Student: What surface does this nanobody cover on its target, the EF1B beta/delta guanine nucleotide exchange domain-containing protein from Rotaria?

The target sequence is: MADNTSSVQSPAASSPGSAAVDKSIIVFDIKPWDLETDMQELEKNIRSIETDGLIWGASQLVPVAYGVQKLQISCVIEDDKVGVDFLEEHIMEFENDVQSVDIVSFQKI

The starting nanobody is: QLQLVESGGGLVQAGGSMRLSCAASRNVILPVMGWHRQAPGKQRELVAKISRHRPDYADSVKGRFTISRDNTKNTVYLQMNSLKVEDTAVYYCAALRLLRERLYWGQGTQVTVSS

Backbone model:
């Protein structure tokens, strides 16, 4: 999660003269163990993960097969404050519900 | 690659019983496994599926068929009792592999129920 100070910086919103904060958008696929997983409750648990520089975004339940769905959820992170490994580790701590987490996309914004 | 290998099919008289087995060739996590069947001229239909713990059955086989699995061997079983001529079909094992987000299929095993 290197500081990306290149020309692709977002405009500063409220601080005159300050450098733009480097941010990225990440989309995760979160896959349950089986059909018994309550996917709405799982999403609530994922969204309860809070740390400075993290904002959860839109989500959807995507059918896979055999009635199993995955949770596809986005977030915006401040690159200097939030590591992808931190998010993956905390998502995986819901070990009774989460079988795996995968990064679908990871884009600087 | 993941392969599913069925066994146990054959010829049986109506009212009889038969047990199908299906083993995965790799020790990977398969959250749901199941059995489908396809009679001549008909579309493939779900017979039963089982998550790690909970079975689910088509209405046409409830009370007669039992699905179970041995998670340590990635093997799924279908015990078929009170067989009827209309149960005659090719039975296919299937398993969901979430890494690939798709079902994997066996080659099929013929079950023929004679009157």
């Amino acid at each position: 999660m290197a500081d990306n100070t290149s020309s692709v910086q977002s405009p500063a919103a409220s601080s005159p003269g300050s450098a733009a904060v480097d941010k990225s958008i990440i989309v995760f696929d979160i896959k349950p163990w089986d059909l018994e997983t309550d996917m709405q409750e799982l999403e609530k648990n994922i969204r309860s993960i809070e740390t400075d520089g993290l904002i959860w975004g839109a989500s959807q339940l995507v059918p896979v097969a055999y009635g199993v769905q995955k949770l596809q959820i986005s977030c915006v992170i401040e690159d200097d404050k939030v590591g992808v490994d931190f998010l993956e580790e905390h998502i995986m701590e819901f070990e009774n519900d989460v079988q795996s987490v995968d990064i679908v996309s990871f884009q600087k914004i | 690659q993941l392969q599913l290998v069925e066994s146990g099919g054959g010829l049986v008289q109506a009212g009889g019983s038969m047990r199908l087995s299906c083993a995965a060739s790799r020790n990977v996590i398969l959250p749901v496994m199941g059995w489908h069947r396809q009679a001549p001229g008909k579309q493939r239909e779900l017979v039963a599926k089982i998550s790690r713990h909970r079975p689910d059955y088509a209405d046409s086989v409830k009370g007669r068929f039992t699905i179970s699995r041995d998670n340590t061997k990635n093997t799924v079983y279908l015990q078929m009792n009170s067989l009827k001529v209309e149960d005659t079909a090719v039975y296919y094992c299937a398993a969901l592999r979430l890494l690939r987000e798709r079902l994997y299929w066996g080659q099929g095993t013929q079950v023929t129920v004679s009157s």

Tutor: It covers several strands and two loops. One loop runs through W33, D34, L35 and E36. The other presents Y66, flanked by nonpolar V64, A65 and V68, while the strands also supply K31 and K70. Numbering is sequential along each chain, with no antibody scheme. All the structures and binding effects here come from computation rather than measurement.

Student: With the starting nanobody as the baseline, what do R to Y at position 52 and L to I at position 98 do?

Tutor: They are predicted to improve binding greatly. In CDR2, arginine lies against target W33, whereas tyrosine rests on D34. In CDR3, isoleucine still touches target K31 but exchanges V64 for P32 and V68. The backbone hydrogen bond to K31 passes from binder position 98 to L99, which also gains contact with target Q99. Branching nearer the backbone may reseat the loop, though either substitution could be responsible. Both enter the baseline.

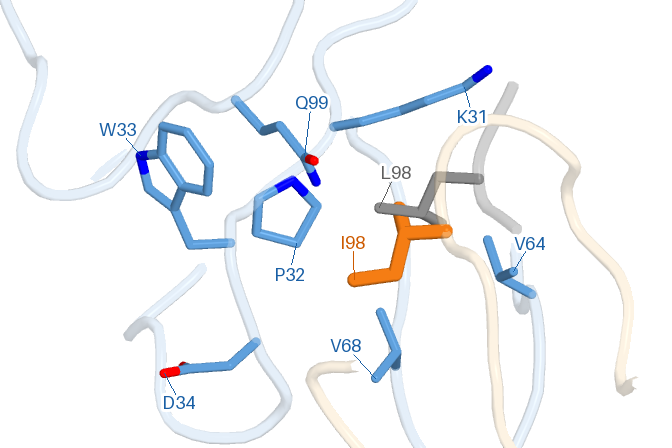
L to I at position 98, with the old side chain gray, the new one orange, and target residues including K31, P32 and V68 blue. Here and below, any dashes link polar atoms that lie close in one sampled model; the description keeps to bonds found in a majority of the models.

Student: What about M to K at position 33 with L to E at position 96?

Tutor: Computed binding goes down steeply. Binder M33 only grazes target Y66, while L96 sits against A65 and V68. The mutant cannot be placed reliably, so its contacts are unknown, but a charge on that nonpolar patch is plausibly costly.

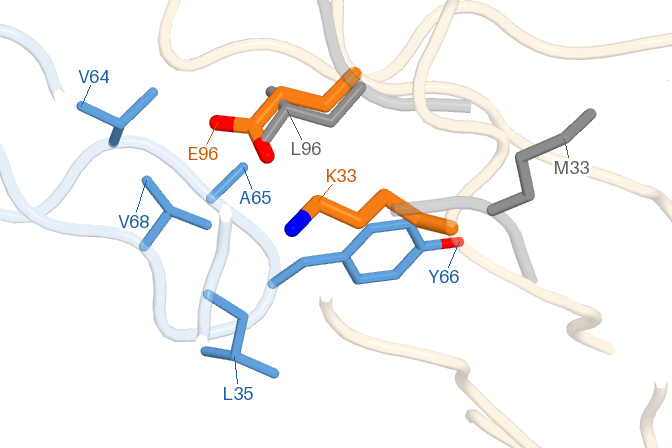
Substitutions to K33 and E96, overlaid on the baseline pose near target A65, Y66 and V68.

Student: And K to V at position 49 with A to Y at position 94?

Tutor: This mutant is predicted to bind far worse. Binder K49 leans on target Y66, which A94 only just reaches. No dependable complex emerges; valine may withdraw support from the ring, or the added tyrosine may crowd it.

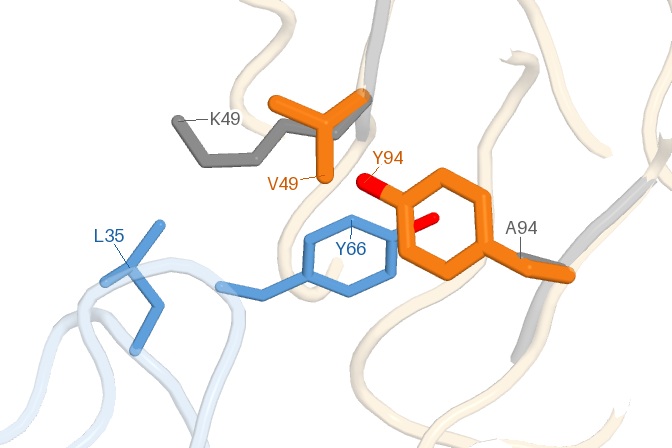
Substitutions to V49 and Y94, overlaid on the baseline pose near target L35 and Y66.

Student: How does S to Q at position 51 fare with Y to D at position 52?

Tutor: The pair is predicted to be very damaging. In the baseline, S51 touches target L35 and hydrogen-bonds to E36, and Y52 covers D34. The mutant's placement is uncertain, but those target acids could well repel an aspartate.

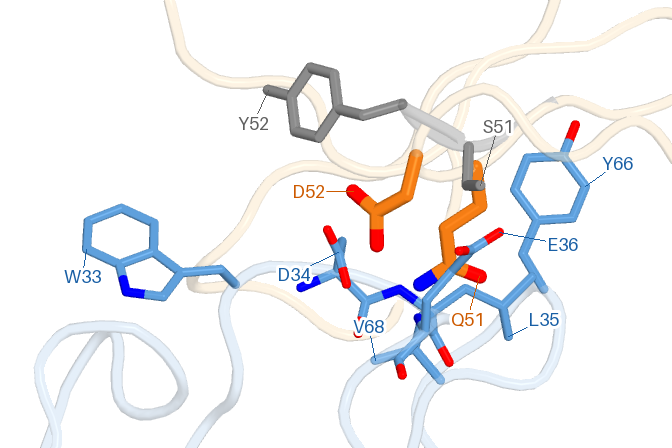
Substitutions to Q51 and D52, overlaid on the baseline pose near target D34, L35 and E36.

Student: What follows from H to T at position 53 and P to A at position 55?

Tutor: Computed binding goes up. Histidine simply rests against target E36, whereas threonine keeps that contact and adds a hydrogen bond, as suits a hydroxyl beside a carboxylate. Neither residue at binder position 55 touches the target consistently. The new bond is the visible explanation, although replacing proline could matter through loop shape. Both substitutions join Y52 and I98 in the baseline.

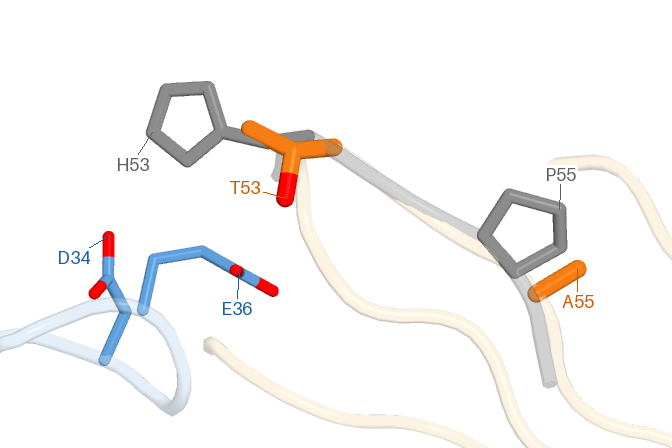
Substitutions to T53 and A55, with target D34 and E36.

Student: What about P to A at position 31 and I to V at position 98?

Tutor: They are predicted to impair binding severely. Alanine loses proline's contact with target D34, and valine retains V68 but no longer reaches K31 or P32. Nearby contacts rearrange, with some gains, but binder S51 loses its hydrogen bond to target E36. The smaller side chains may fill the interface less well.

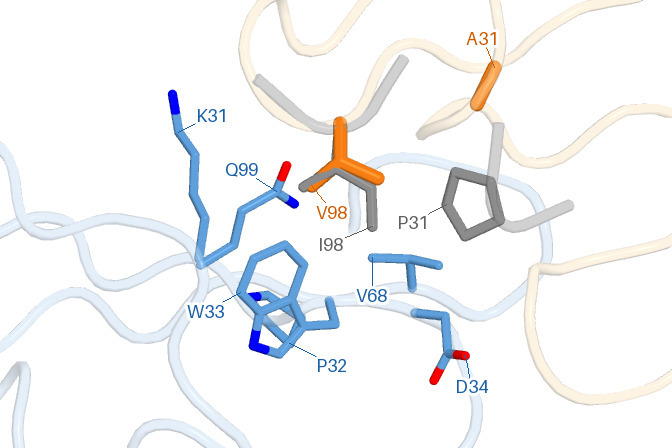
Substitutions to A31 and V98, with target K31, P32, D34 and V68.

Student: Suppose we take I to N at position 29 and L to F at position 96?

Tutor: Predicted binding is much worse. Asparagine replaces isoleucine's packing against target W33 with a hydrogen bond to its backbone. Phenylalanine adds target V64 and Y66 to leucine's A65 and V68, while binder L103 loses A65. The ring may displace its neighbor, but the contacts do not clearly explain so large a drop.

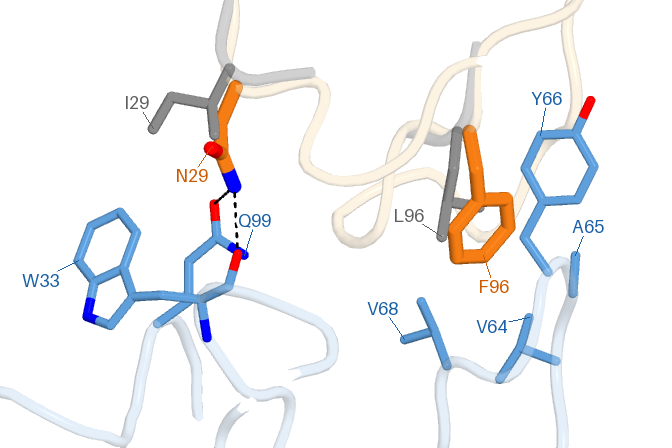
Substitutions to N29 and F96, with target W33, V64, A65, Y66 and V68.

Student: And T to G at position 53 with R to Y at position 54?

Tutor: Computed binding falls sharply. Glycine gives up threonine's hydrogen bond and scarcely meets target E36. Arginine brushes target L35 and E36, while tyrosine finds no lasting partner. The missing hydroxyl is a likely contributor.

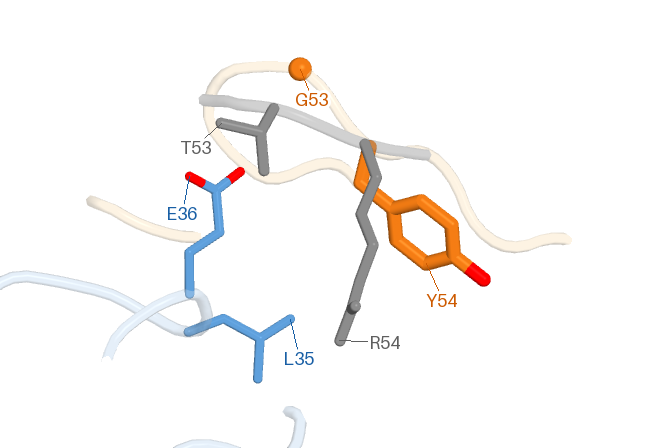
Substitutions to G53 and Y54, with target L35 and E36.

Student: What happens with T to H at position 53 and I to L at position 98?

Tutor: Restoring these starting residues is predicted to be highly damaging. Histidine still touches target E36 but hydrogen-bonds to D34 instead. Leucine trades target P32 for V64 and makes a backbone bond to K31, while binder L99 loses target Q99. Which partners are engaged seems to matter more than simply having hydrogen bonds.

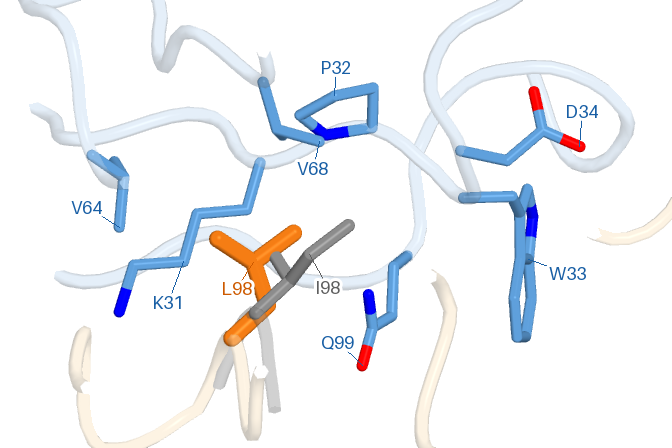
I to L at position 98, with target K31, P32, V64 and Q99.

Student: How about R to M at position 54 and L to Q at position 99?

Tutor: That mutant is expected to bind much worse. Methionine sits against target E36 more closely than arginine does, but binder T53 loses its packing there. Glutamine only skims the target, losing leucine's backbone bond to K31 and its packing against target Q99. Binder I98 also shifts from P32 and V68 to V64, suggesting that CDR3 slips.

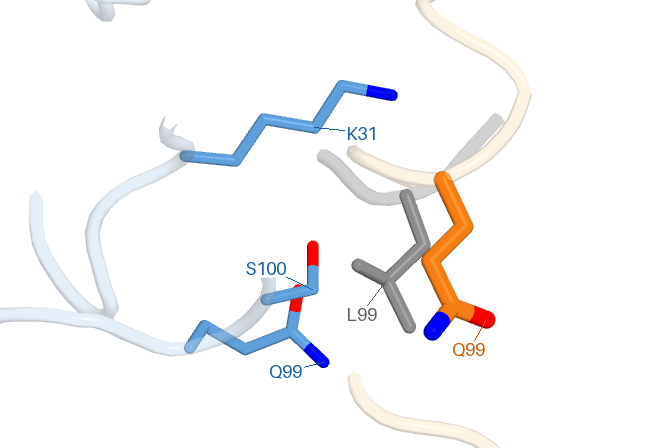
L to Q at position 99, with target K31, Q99 and S100.

Student: What do M to H at position 33 and I to L at position 98 give?

Tutor: A large decline in computed binding. Histidine, like methionine, hardly reaches target Y66. Leucine keeps isoleucine's target partners, K31, P32 and V68, and adds V64. These contacts leave the result unexplained.

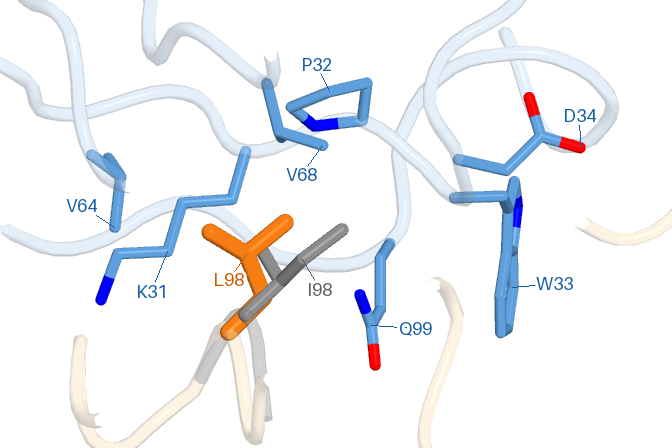
I to L at position 98, with target K31, P32, V64 and V68.

Student: And if T to R at position 53 accompanies I to L at position 98?

Tutor: The combination is predicted to impair binding strongly. Arginine touches target E36 without threonine's hydrogen bond, and no salt bridge appears despite the opposite charges. Leucine adds target V64 and takes over the backbone bond to K31 from binder L99, which also loses target Q99. Either loop could account for the loss.

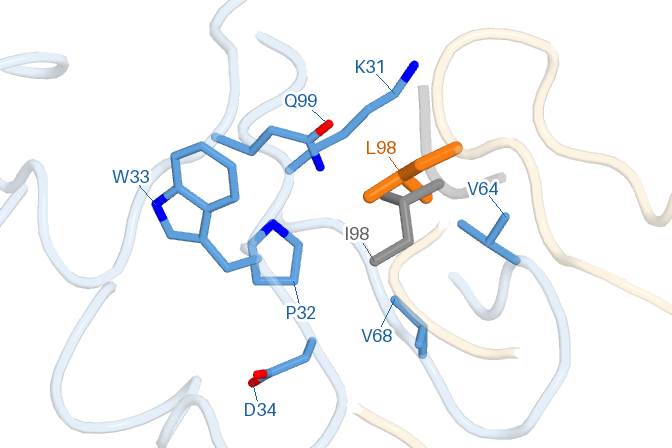
I to L at position 98, with target K31, V64 and Q99.

Student: What about L to R at position 99 with E to D at position 101?

Tutor: Computed binding goes far down. Arginine lies against target Q99 and S100, but the backbone bond to K31 moves to binder I98, which swaps P32 for V64. Aspartate preserves glutamate's salt bridges to target K31 and K70 and remains near the like-charged D29, yet loses the packing against both lysines and V64. Glutamate's extra length may therefore matter alongside its charge.

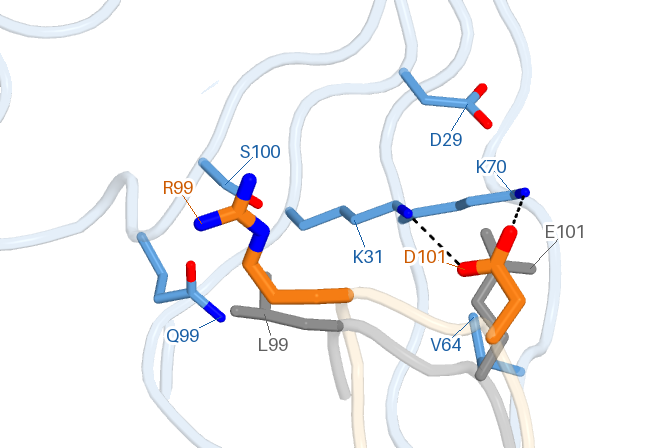
Substitutions to R99 and D101, with target D29, K31, K70 and Q99.

Student: How do P to K at position 31 and S to N at position 51 compare?

Tutor: Together they are predicted to be strongly damaging. Lysine keeps proline's contact with target D34 and adds W33; asparagine, like serine, touches L35 and hydrogen-bonds to E36. However, binder Y52 and T53 lose their packing against D34 and E36, so the larger residues may nudge their neighbors aside.

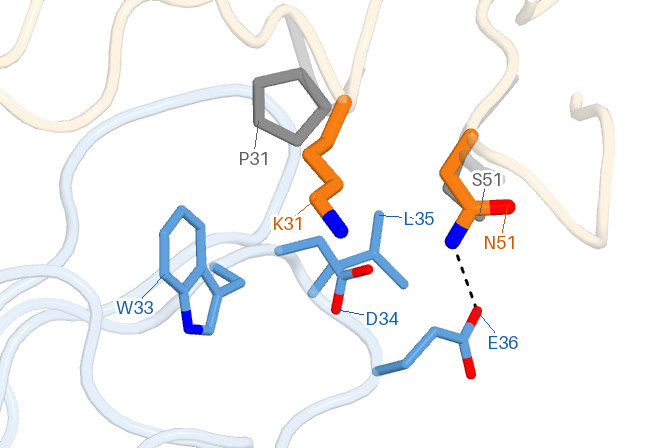
Substitutions to binder K31 and N51, with target W33, D34, L35 and E36.

Student: And S to G at position 51 with Y to R at position 52?

Tutor: Modelled binding is far worse. Glycine loses serine's hold on target L35 and E36, and binder T53 stops packing against E36. Yet arginine adds a salt bridge to target D34, where tyrosine only packs, and binder T53 and R54 gain backbone bonds to E36. Perhaps these gains cannot offset a missing hydroxyl and a more flexible loop.

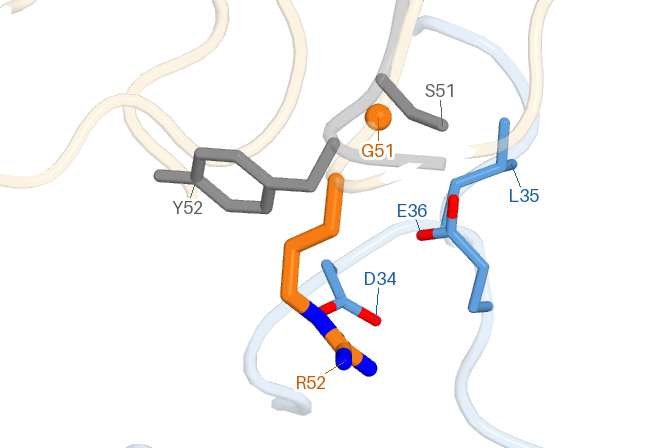
Substitutions to G51 and R52, with target D34, L35 and E36.

Student: What comes of A to F at position 94 and I to Q at position 98?

Tutor: They are predicted to impair binding greatly, and no trustworthy arrangement emerges. Phenylalanine may be too bulky where alanine just grazes target Y66, as tyrosine may be. Glutamine also puts a polar group where isoleucine fits against target K31, P32 and V68.

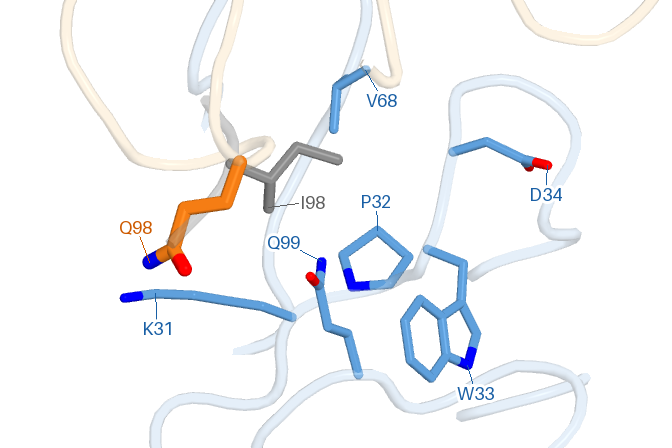
I to Q at position 98, overlaid on the baseline pose near target K31, P32 and V68.

Student: What about G to N at position 34 with K to L at position 49?

Tutor: Computed binding drops heavily. In the baseline, G34 lies at the edge of target Y66, while K49 rests against that tyrosine and hydrogen-bonds to its backbone. Leucine's side chain cannot make that bond, and asparagine may crowd the ring, but without a reliable structure this remains inference.

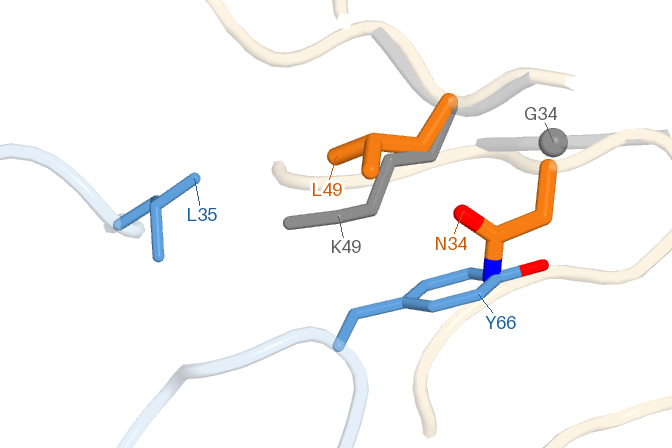
Substitutions to N34 and L49, overlaid on the baseline pose near target L35 and Y66.

Student: And T to G at position 53 with I to L at position 98?

Tutor: This mutant is predicted to bind much worse. Glycine loses the hydrogen bond and most contact with target E36, while leucine keeps isoleucine's partners and adds target V64. Every return to leucine accompanies a predicted loss, but always with another substitution, so its own share is unknown.

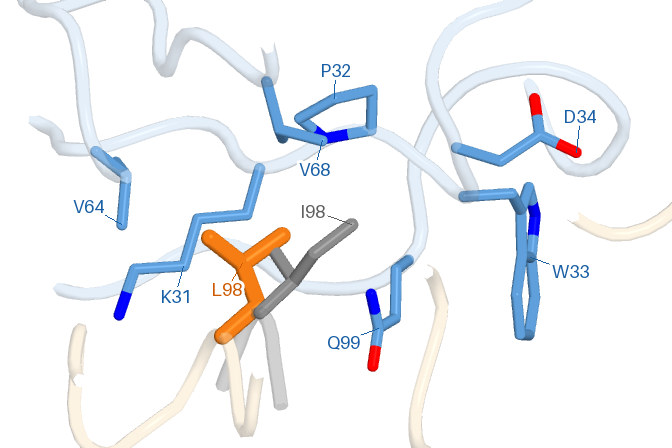
I to L at position 98, with target K31, P32, V64 and V68.

Student: Which design comes out best overall?

Tutor: The baseline carrying R to Y at position 52, H to T at position 53, P to A at position 55 and L to I at position 98. It is predicted to bind far better than the start, with a confidently modelled interface.

Its sequence is: QLQLVESGGGLVQAGGSMRLSCAASRNVILPVMGWHRQAPGKQRELVAKISYTRADYADSVKGRFTISRDNTKNTVYLQMNSLKVEDTAVYYCAALRILRERLYWGQGTQVTVSS

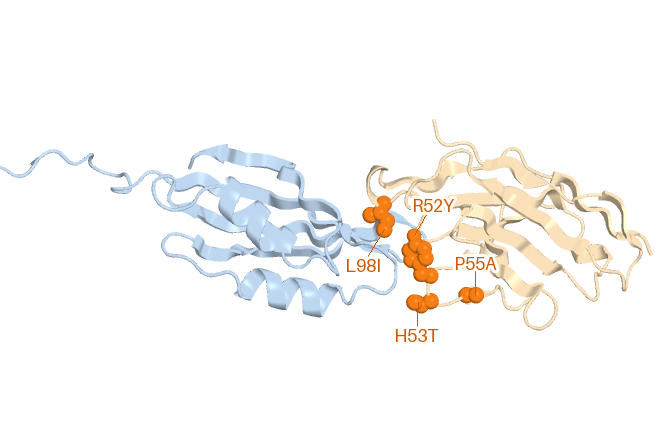
The whole final complex, with the target pale blue, the binder pale orange, and side chains that differ from the start as orange spheres.

Student: So what does this target want from a binder?

Tutor: At the target's acidic loop, the predictions favor small hydroxyl side chains, binder S51 and T53, hydrogen-bonding to E36. Binder Y52 and P31 cover target D34, and nonpolar I29 meets W33. Around target Y66, they favor packing from binder V32, K49 and L103, hydrogen bonds from H36 and K49, and small residues at positions 34 and 94.

In CDR3, they favor aliphatic side chains: L96 against target A65 and V68, I98 against K31, P32 and V68, and L99 against target Q99 with its backbone bonded to K31. Binder E101 supplies both charge and reach for target K31 and K70.

Because the substitutions come in pairs, these individual preferences are inferences. Still, the predictions argue against polar groups on the nonpolar patch, an acid facing the acidic loop, added bulk beside target Y66, and giving up the hydroxyls at binder positions 51 and 53, even when new contacts appear in exchange.